The target is a DNA-binding helix-turn-helix protein from Abiotrophia defectiva, or possibly one domain of it: MLKDDHSVGSNIRDIREQLGISKVGLAERIGIHRNAVAKIESGERKLNQKGLKVFARALGVTVQDILAGI

The starting binder is a nanobody (VHH), numbered sequentially along its chain rather than by an antibody scheme: QVQLVESGGGLVQAGGSLRLSCAASGATSSIAIMTWFRQAPGKEREFVAAVFISSGATTYLPSVKGRFTISRDNAKNTVYLQMSSLKPEDTAVYYCGGAARLRGRKAEGYDYWGQGTQVTVSS

Co-folded model of the target and the binder:
Amino acid sequence: MLKDDHSVGSNIRDIREQLGISKVGLAERIGIHRNAVAKIESGERKLNQKGLKVFARALGVTVQDILAGI
Amino acid sequence: QVQLVESGGGLVQAGGSLRLSCAASGATSSIAIMTWFRQAPGKEREFVAAVFISSGATTYLPSVKGRFTISRDNAKNTVYLQMSSLKPEDTAVYYCGGAARLRGRKAEGYDYWGQGTQVTVSS
Repeated sequence: MLKDDHSVGSNIRDIREQLGISKVGLAERIGIHRNAVAKIESGERKLNQKGLKVFARALGVTVQDILAGI
Repeated sequence: QVQLVESGGGLVQAGGSLRLSCAASGATSSIAIMTWFRQAPGKEREFVAAVFISSGATTYLPSVKGRFTISRDNAKNTVYLQMSSLKPEDTAVYYCGGAARLRGRKAEGYDYWGQGTQVTVSS
């Protein structure tokens, strides 16, 4: 069980920042509010498999990149 | 348990080209990102370019975008930095860094480092 691991959300934030994409910019690519991006990055909101694919596509990476080190 | 070895540095005239290599060995399957940094005398290490290992996605320092290309040969566990249109301000020791996950573009987020390779661009 990985309940104390670094969240999927922190990897999404790190990837987004590495690529130079703002929270608002990512939200626009996905079609959600930037507050939803913030909650996902903080771990307050979890993603299912479909959500992971949506974020990976929006960032131009793979789900494997998002799950790195988890 | 991961070793990174840079090569390909040297002296080159302004406007010239060089290709740097970073060969990874050991337990490389845990590496999620490989990154080039550089350090000029009296300055801190500066992010240059990164490649995400799974997707192949890349990102660049704005001042090198269009002049430098990062790439990876998965079969050789080797990352390259092709540098073109070199300028004297590109003079630095170039370091290869690797990490199992990201904490941004700062050197402190990287787990593995090579010893560096010197690049000197004369005017």

The site combines the target's helical residues S10, N11, D14, I15, Q18, L19, Q64 and D65 with loop residues around H6, V61, T62 and A68. The binder's CDR2 sets F52 against target I15, Q18, L19 and D65, while its S54 hydrogen-bonds to target T62 and Q64 and its S55 to target D65. In CDR3, R101 bonds to target S10 and N11, and L102 rests on target I15. Binder I33, T59, R105 and Y110 gather around target Q18.

All structures and changes in binding here come from computation, not experiment.

## Variant 1: A100I, G109Y

Together, the CDR3 mutations A100I and G109Y are predicted to boost binding greatly. I100 only grazes target A68 and G69, as the alanine did, and position 109 has no lasting target contact before or after.

Elsewhere, binder L102 gains contact with target A68 and a backbone hydrogen bond to target Q18, while bonds to target S10, Q64 and Q18 from other residues disappear. The larger side chains may settle the loop, but the contacts do not clearly explain the gain, and neither mutation can be credited alone. Both are carried forward.

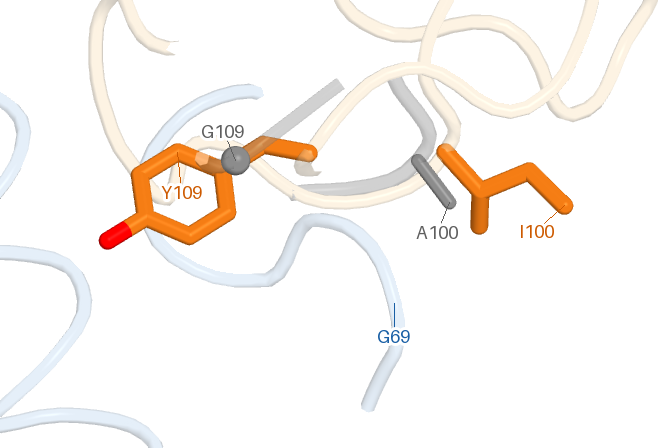
A100I and G109Y with target G69, showing old side chains in gray, new ones in orange and target residues in blue. Only one of the repeated predictions is pictured each time, with dashes for its possible hydrogen bonds; the text counts only contacts that most of the models share.

## Variant 2: F52L

Predicted affinity falls sharply with F52L in CDR2, and the complex cannot be modelled with confidence. The phenylalanine spans target I15, Q18, L19 and D65. Leucine is also hydrophobic but smaller, and probably cannot cover this patch as a flat ring does.

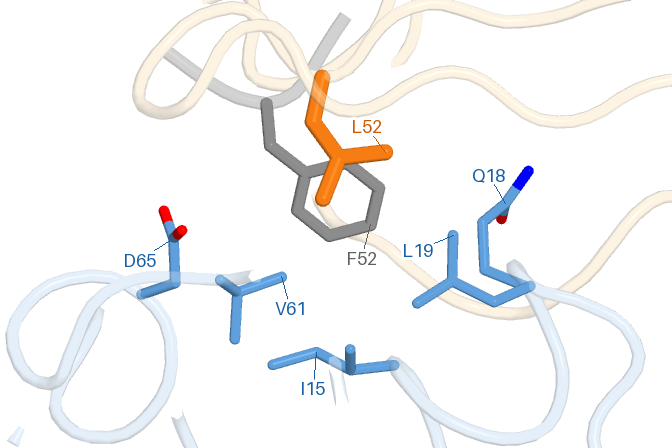
F52L with target I15, Q18, L19, V61 and D65.

## Variant 3: G104S

G104S in CDR3 is expected to hurt considerably. The glycine brushes target Q18, and the serine brushes both Q18 and D14. Binder S54 regains its bond to target Q64, while L102 leaves target D65. These small shifts explain little; the loop may need a backbone shape that glycine adopts more easily.

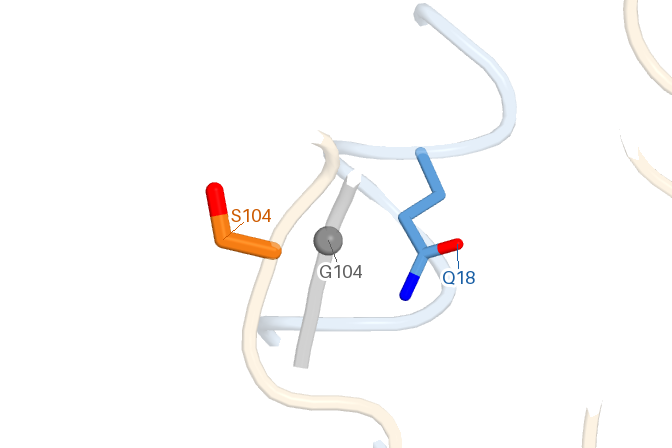
G104S with target Q18.

## Variant 4: I33V, L102F

Pairing I33V in CDR1 with L102F in CDR3 is expected to reduce affinity markedly. The shorter V33 loses a faint contact with target Q18. L102 lay against target I15, D65 and A68, with a backbone bond to Q18, whereas F102 lies on target D14 and Q18. The ring may be too bulky for the leucine's place, though the valine could share the blame.

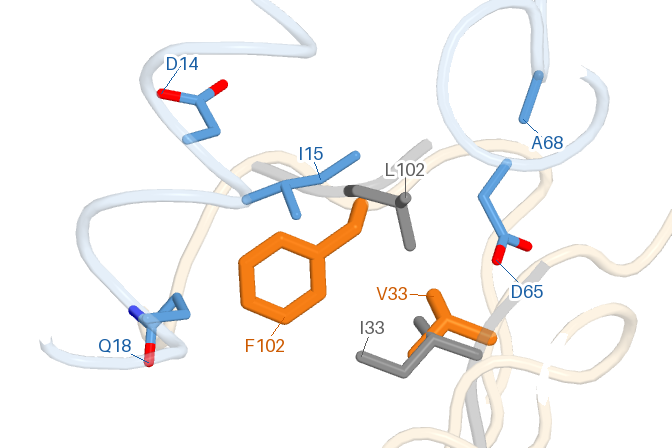
L102F and I33V with target D14, I15, Q18, D65 and A68.

## Variant 5: S54V

S54V in CDR2 is predicted to diminish binding severely and leaves the binder's placement uncertain. The serine hydrogen-bonds to target T62 and sits against T62 and Q64. Valine has no hydroxyl and adds branched bulk, which likely suits this polar edge poorly.

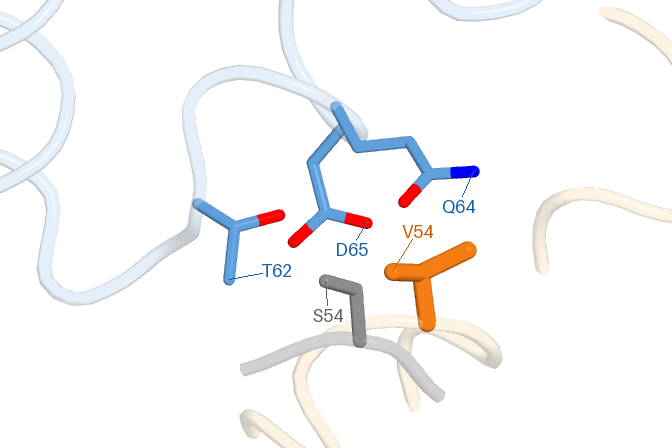
S54V with target T62, Q64 and D65.

## Variant 6: S55N, T58V

With S55N and T58V, both in CDR2, predicted affinity falls steeply and no reliable pose emerges. S55 touches target V61 and bonds to target D65 through both backbone and side chain, while T58 only skims target L19. The longer asparagine may disturb that close pairing with D65, but the two mutations are not separated.

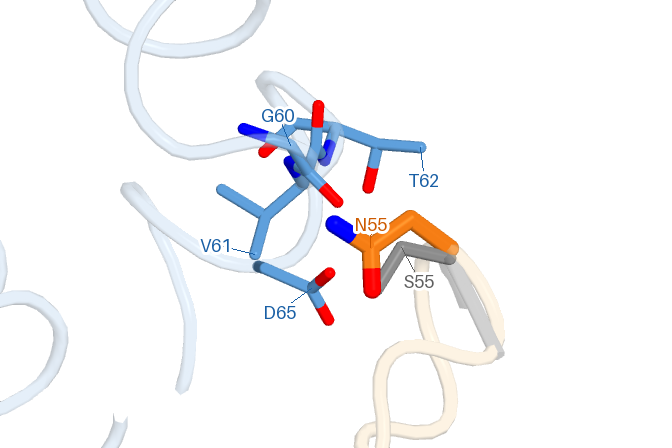
S55N, laid onto the earlier design's pose, with target G60, V61, T62 and D65.

## Variant 7: S29F, F52L

Combining S29F in CDR1 with F52L is expected to hurt badly, and the binding mode is unresolved. Binder S29 has no persistent target contact to lose. F52L alone already gives a large predicted drop, so removing the ring from target I15 and L19 could account for the result.

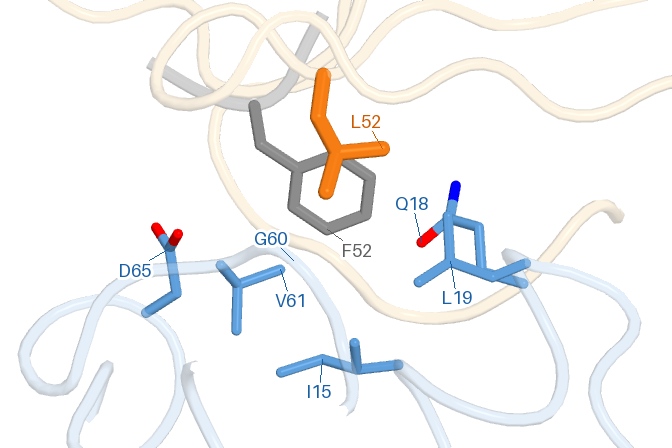
F52L with target I15, Q18, L19, G60, V61 and D65.

## Variant 8: L102I

L102I is expected to enhance affinity. The isoleucine stays against target I15 and D65 but gives up the contact with A68 and the backbone bond to Q18. Meanwhile, binder F52 reaches target V61, and R101 hydrogen-bonds to target S10 and N11.

Isoleucine matches leucine in size but branches nearer the backbone, which may preserve the hydrophobic fit while positioning its neighbor R101 better. L102I joins A100I and G109Y in the best design so far.

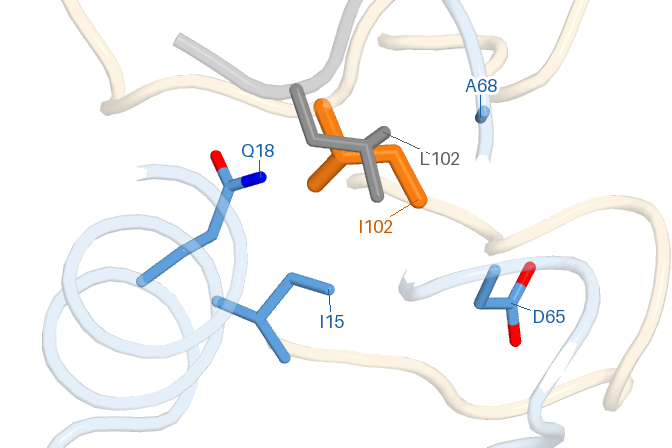
L102I with target I15, Q18, D65 and A68.

## Variant 9: S54G, T59P

The CDR2 pair S54G and T59P is predicted to diminish binding strongly. G54 trades the serine's contacts with target T62 and Q64 for a backbone bond to target D65. P59 lies on target Q18 and L19 but lacks the threonine's hydrogen bond to the Q18 backbone. Two hydroxyls go at once, and either loss could matter.

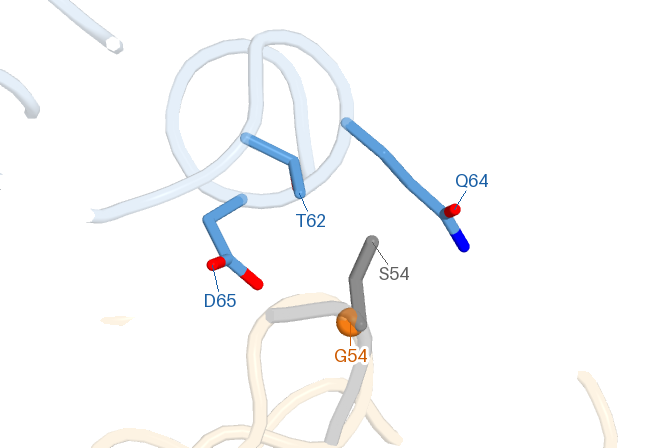
S54G with target T62, Q64 and D65.

## Variant 10: F52L, S54G

Predicted affinity falls a long way when F52L accompanies S54G. L52 keeps target V61 and D65 but no longer reaches I15 or L19, and G54 again bonds to target D65 instead of T62. Binder R103 also loses its salt bridge with target D14 and its backbone bond to Q18, suggesting that changes in CDR2 can unsettle CDR3.

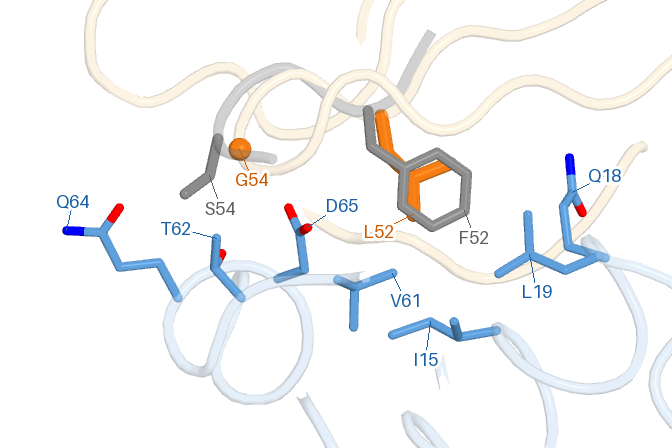
F52L and S54G with target I15, Q18, L19, V61, T62, Q64 and D65.

## Variant 11: S54G, I102F

S54G with I102F is expected to reduce affinity substantially, with no dependable model of the complex. The pair removes the hydroxyl that bonds to target T62 and puts a ring where isoleucine fits against target I15 and D65. This echoes variant 4, although phenylalanine at 102 comes with a second mutation both times.

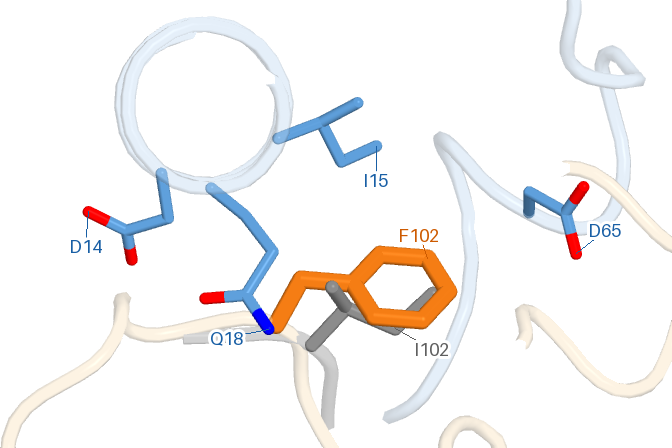
I102F with target D14, I15, Q18 and D65.

## Variant 12: F52L

F52L alone, now on the design carrying I102, is expected to hurt, though by a smaller margin than in variant 2. Of the ring's contacts with target I15, L19, V61 and D65, leucine retains only D65. Binder R101 and R105 also lose packing against target N11 and Q18, respectively. The ring's breadth again seems to be what this hydrophobic patch needs.

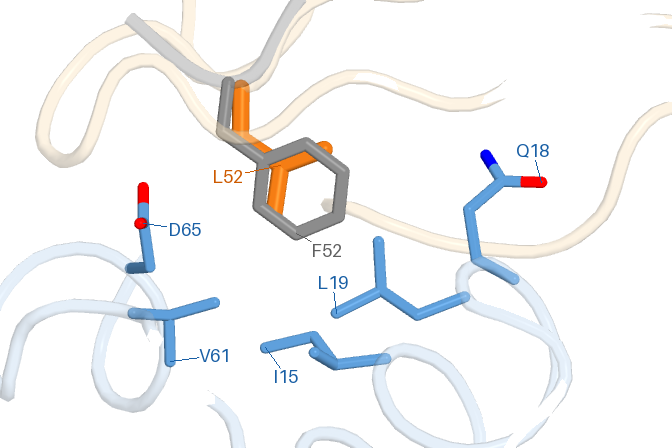
F52L with target I15, Q18, L19, V61 and D65.

## Variant 13: F52L, R101K

Making F52L alongside R101K in CDR3 is predicted to diminish binding greatly. L52 touches only target L19 and V61. K101 bonds to target H6 and N11 instead of S10 and N11, and binder S55 loses both bonds to target D65. Lysine keeps the positive charge but lacks arginine's broad hydrogen-bonding head, which may add to the cost of F52L.

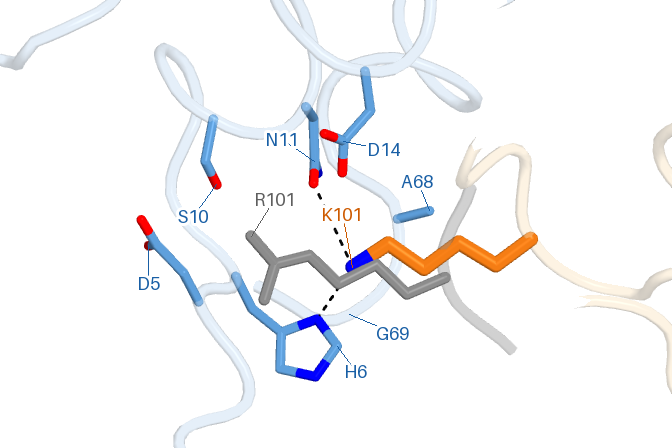
R101K with target D5, H6, S10, N11, D14, A68 and G69.

## Variant 14: R101Y

R101Y by itself is expected to hurt a great deal. The tyrosine settles against target H6, A68 and G69, abandoning the arginine's bonds to S10 and N11. Binder R103 gains a bond to target H6 but loses its backbone bond to Q18. Aromatic packing appears to be a poor substitute for a long, charged donor on this polar stretch.

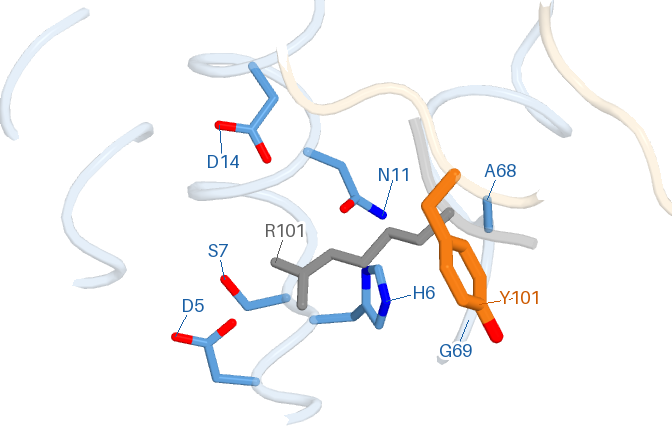
R101Y with target D5, H6, S7, N11, D14, A68 and G69.

## Variant 15: S55R, I102K

Predicted affinity falls heavily with S55R and I102K, and the pose is in doubt. Both original residues touch target D65, so positive charges might seem a natural match. However, S55 is a compact hydrogen-bonding partner and I102 also covers the hydrophobic target I15. Long, charged side chains may fit neither role.

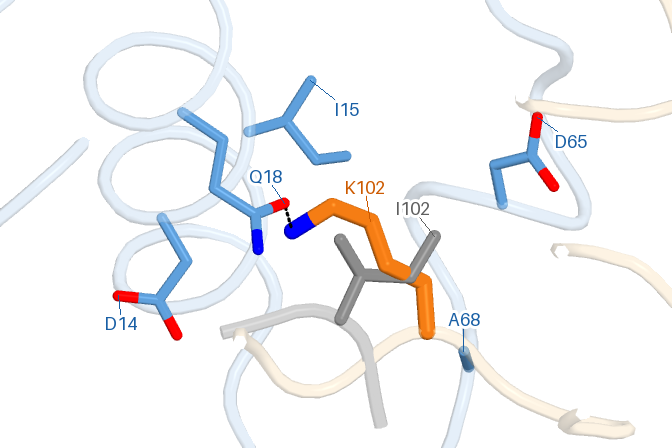
I102K with target D14, I15, Q18, D65 and A68.

## Variant 16: S54L, R101Q

S54L plus R101Q is expected to reduce affinity sharply. L54 leans on target Q64 and D65 without bonding to T62, and the neutral Q101 engages target H6 rather than S10 and N11. Binder S55 and T59 also lose bonds to target D65 and Q18, respectively. New contacts with target Q18 and L19 apparently do not compensate.

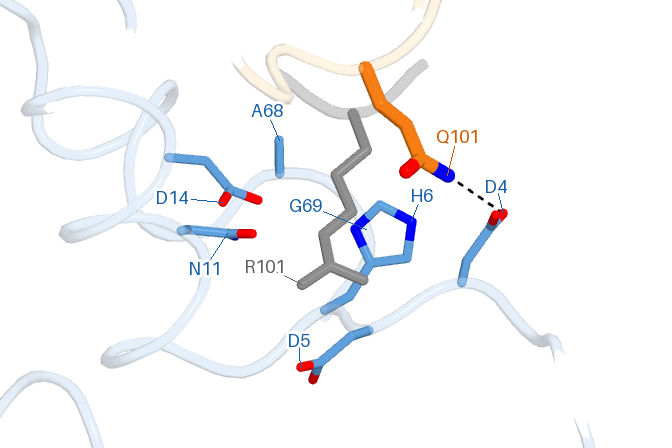
R101Q with target D4, D5, H6, N11, D14, A68 and G69.

## Variant 17: I33V, S54G

Together, I33V and S54G are expected to hurt considerably. V33 no longer reaches target Q18, and G54 merely grazes target T62 and D65, without the serine's hydrogen bond. Binder R103 and R105 also lose contacts with target Q18. The missing hydroxyl is a plausible cause, though neither mutation is tested alone.

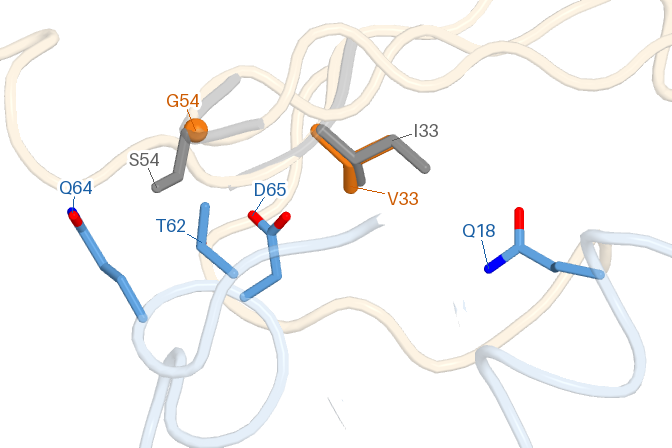
S54G and I33V with target Q18, T62, Q64 and D65.

## Variant 18: R103N

R103N in CDR3 is predicted to boost binding. The asparagine keeps the backbone bond to target Q18 but gives up the salt bridge with target D14, which binder R101 now forms instead. Binder R105 gains a bond to target Q18, and framework F47 comes to rest against it. F52 loses target I15, and R101 loses its S10 bond and its packing on N11.

Two nearby arginines may have been competing for one aspartate, so a small neutral residue at 103 could free R101 to pair with it. The mutation is kept.

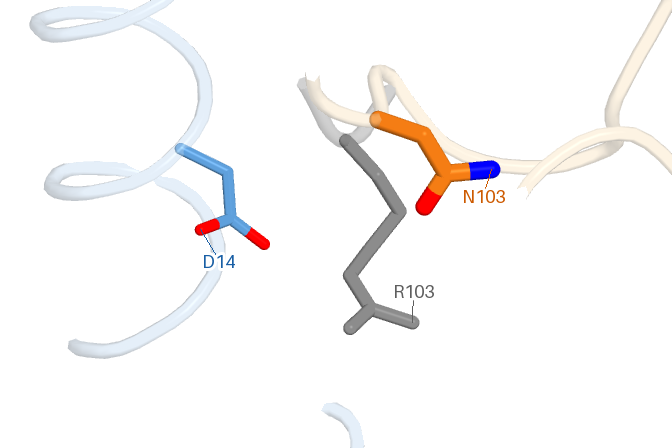
R103N with target D14.

## Variant 19: T58R, Y109H

T58R in CDR2 with Y109H in CDR3 leaves predicted affinity essentially unchanged. R58 loses the threonine's faint contact with target L19, and position 109 stays clear of the target, while binder R101 picks up target A68. Both positions seem peripheral enough to tolerate these swaps. Neither mutation is carried forward.

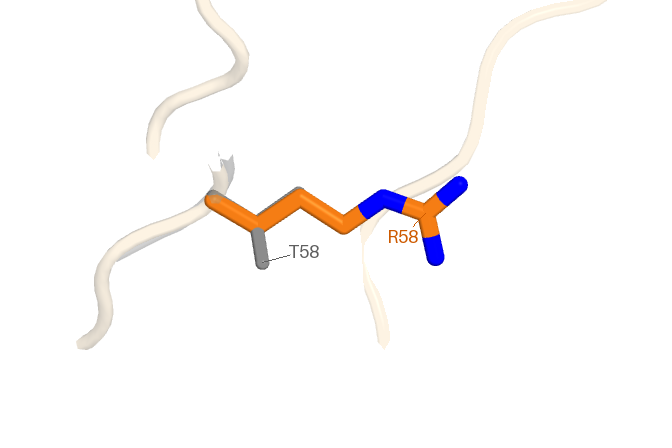
T58R, with no target residue close enough to be drawn.

## The resulting design

The best design overall is variant 18, carrying A100I, L102I, R103N and G109Y: QVQLVESGGGLVQAGGSLRLSCAASGATSSIAIMTWFRQAPGKEREFVAAVFISSGATTYLPSVKGRFTISRDNAKNTVYLQMSSLKPEDTAVYYCGGAIRINGRKAEYYDYWGQGTQVTVSS

Its predicted affinity is far above that of the start, and its interface is modelled with confidence. In it, binder I100 makes a backbone-to-backbone hydrogen bond with target G69, and R101 bonds to target H6 and N11 as well as pairing with D14.

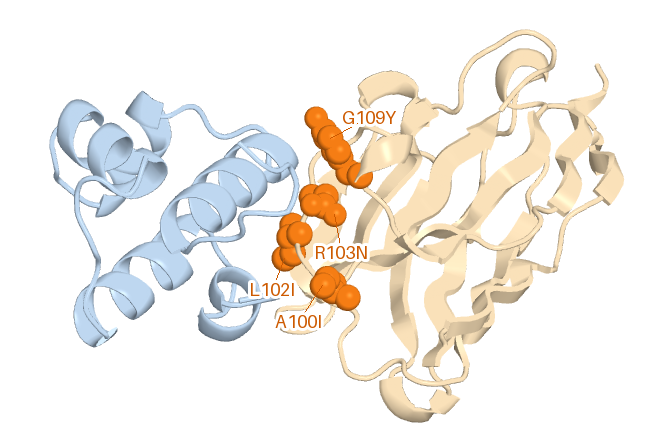
The whole final complex, with the target in pale blue, the binder in pale orange and side chains that differ from the start as orange spheres.

## What this target wants

In CDR2, the predictions favor an aromatic ring at 52 across target Q18, L19, V61 and D65, and small hydroxyl side chains at 54 and 55 for target T62 and D65. The evidence at 55 comes only from paired mutations. Target Q18 is a hub, held by binder F47, F52, T59, N103, R105 and Y110.

In CDR3, they favor arginine at 101 for target N11 and D14, isoleucine at 102 against target I15, neutral asparagine over arginine at 103, and glycine at 104. I100 and Y109 are favored as a pair, although 109, like 58, appears to allow some variation.

The clearest changes to avoid are leucine at 52, valine at 54, tyrosine at 101 and serine at 104, each predicted to diminish binding on its own. Less certainly, the predictions also disfavor larger residues at 55 and aromatic or charged ones at 102.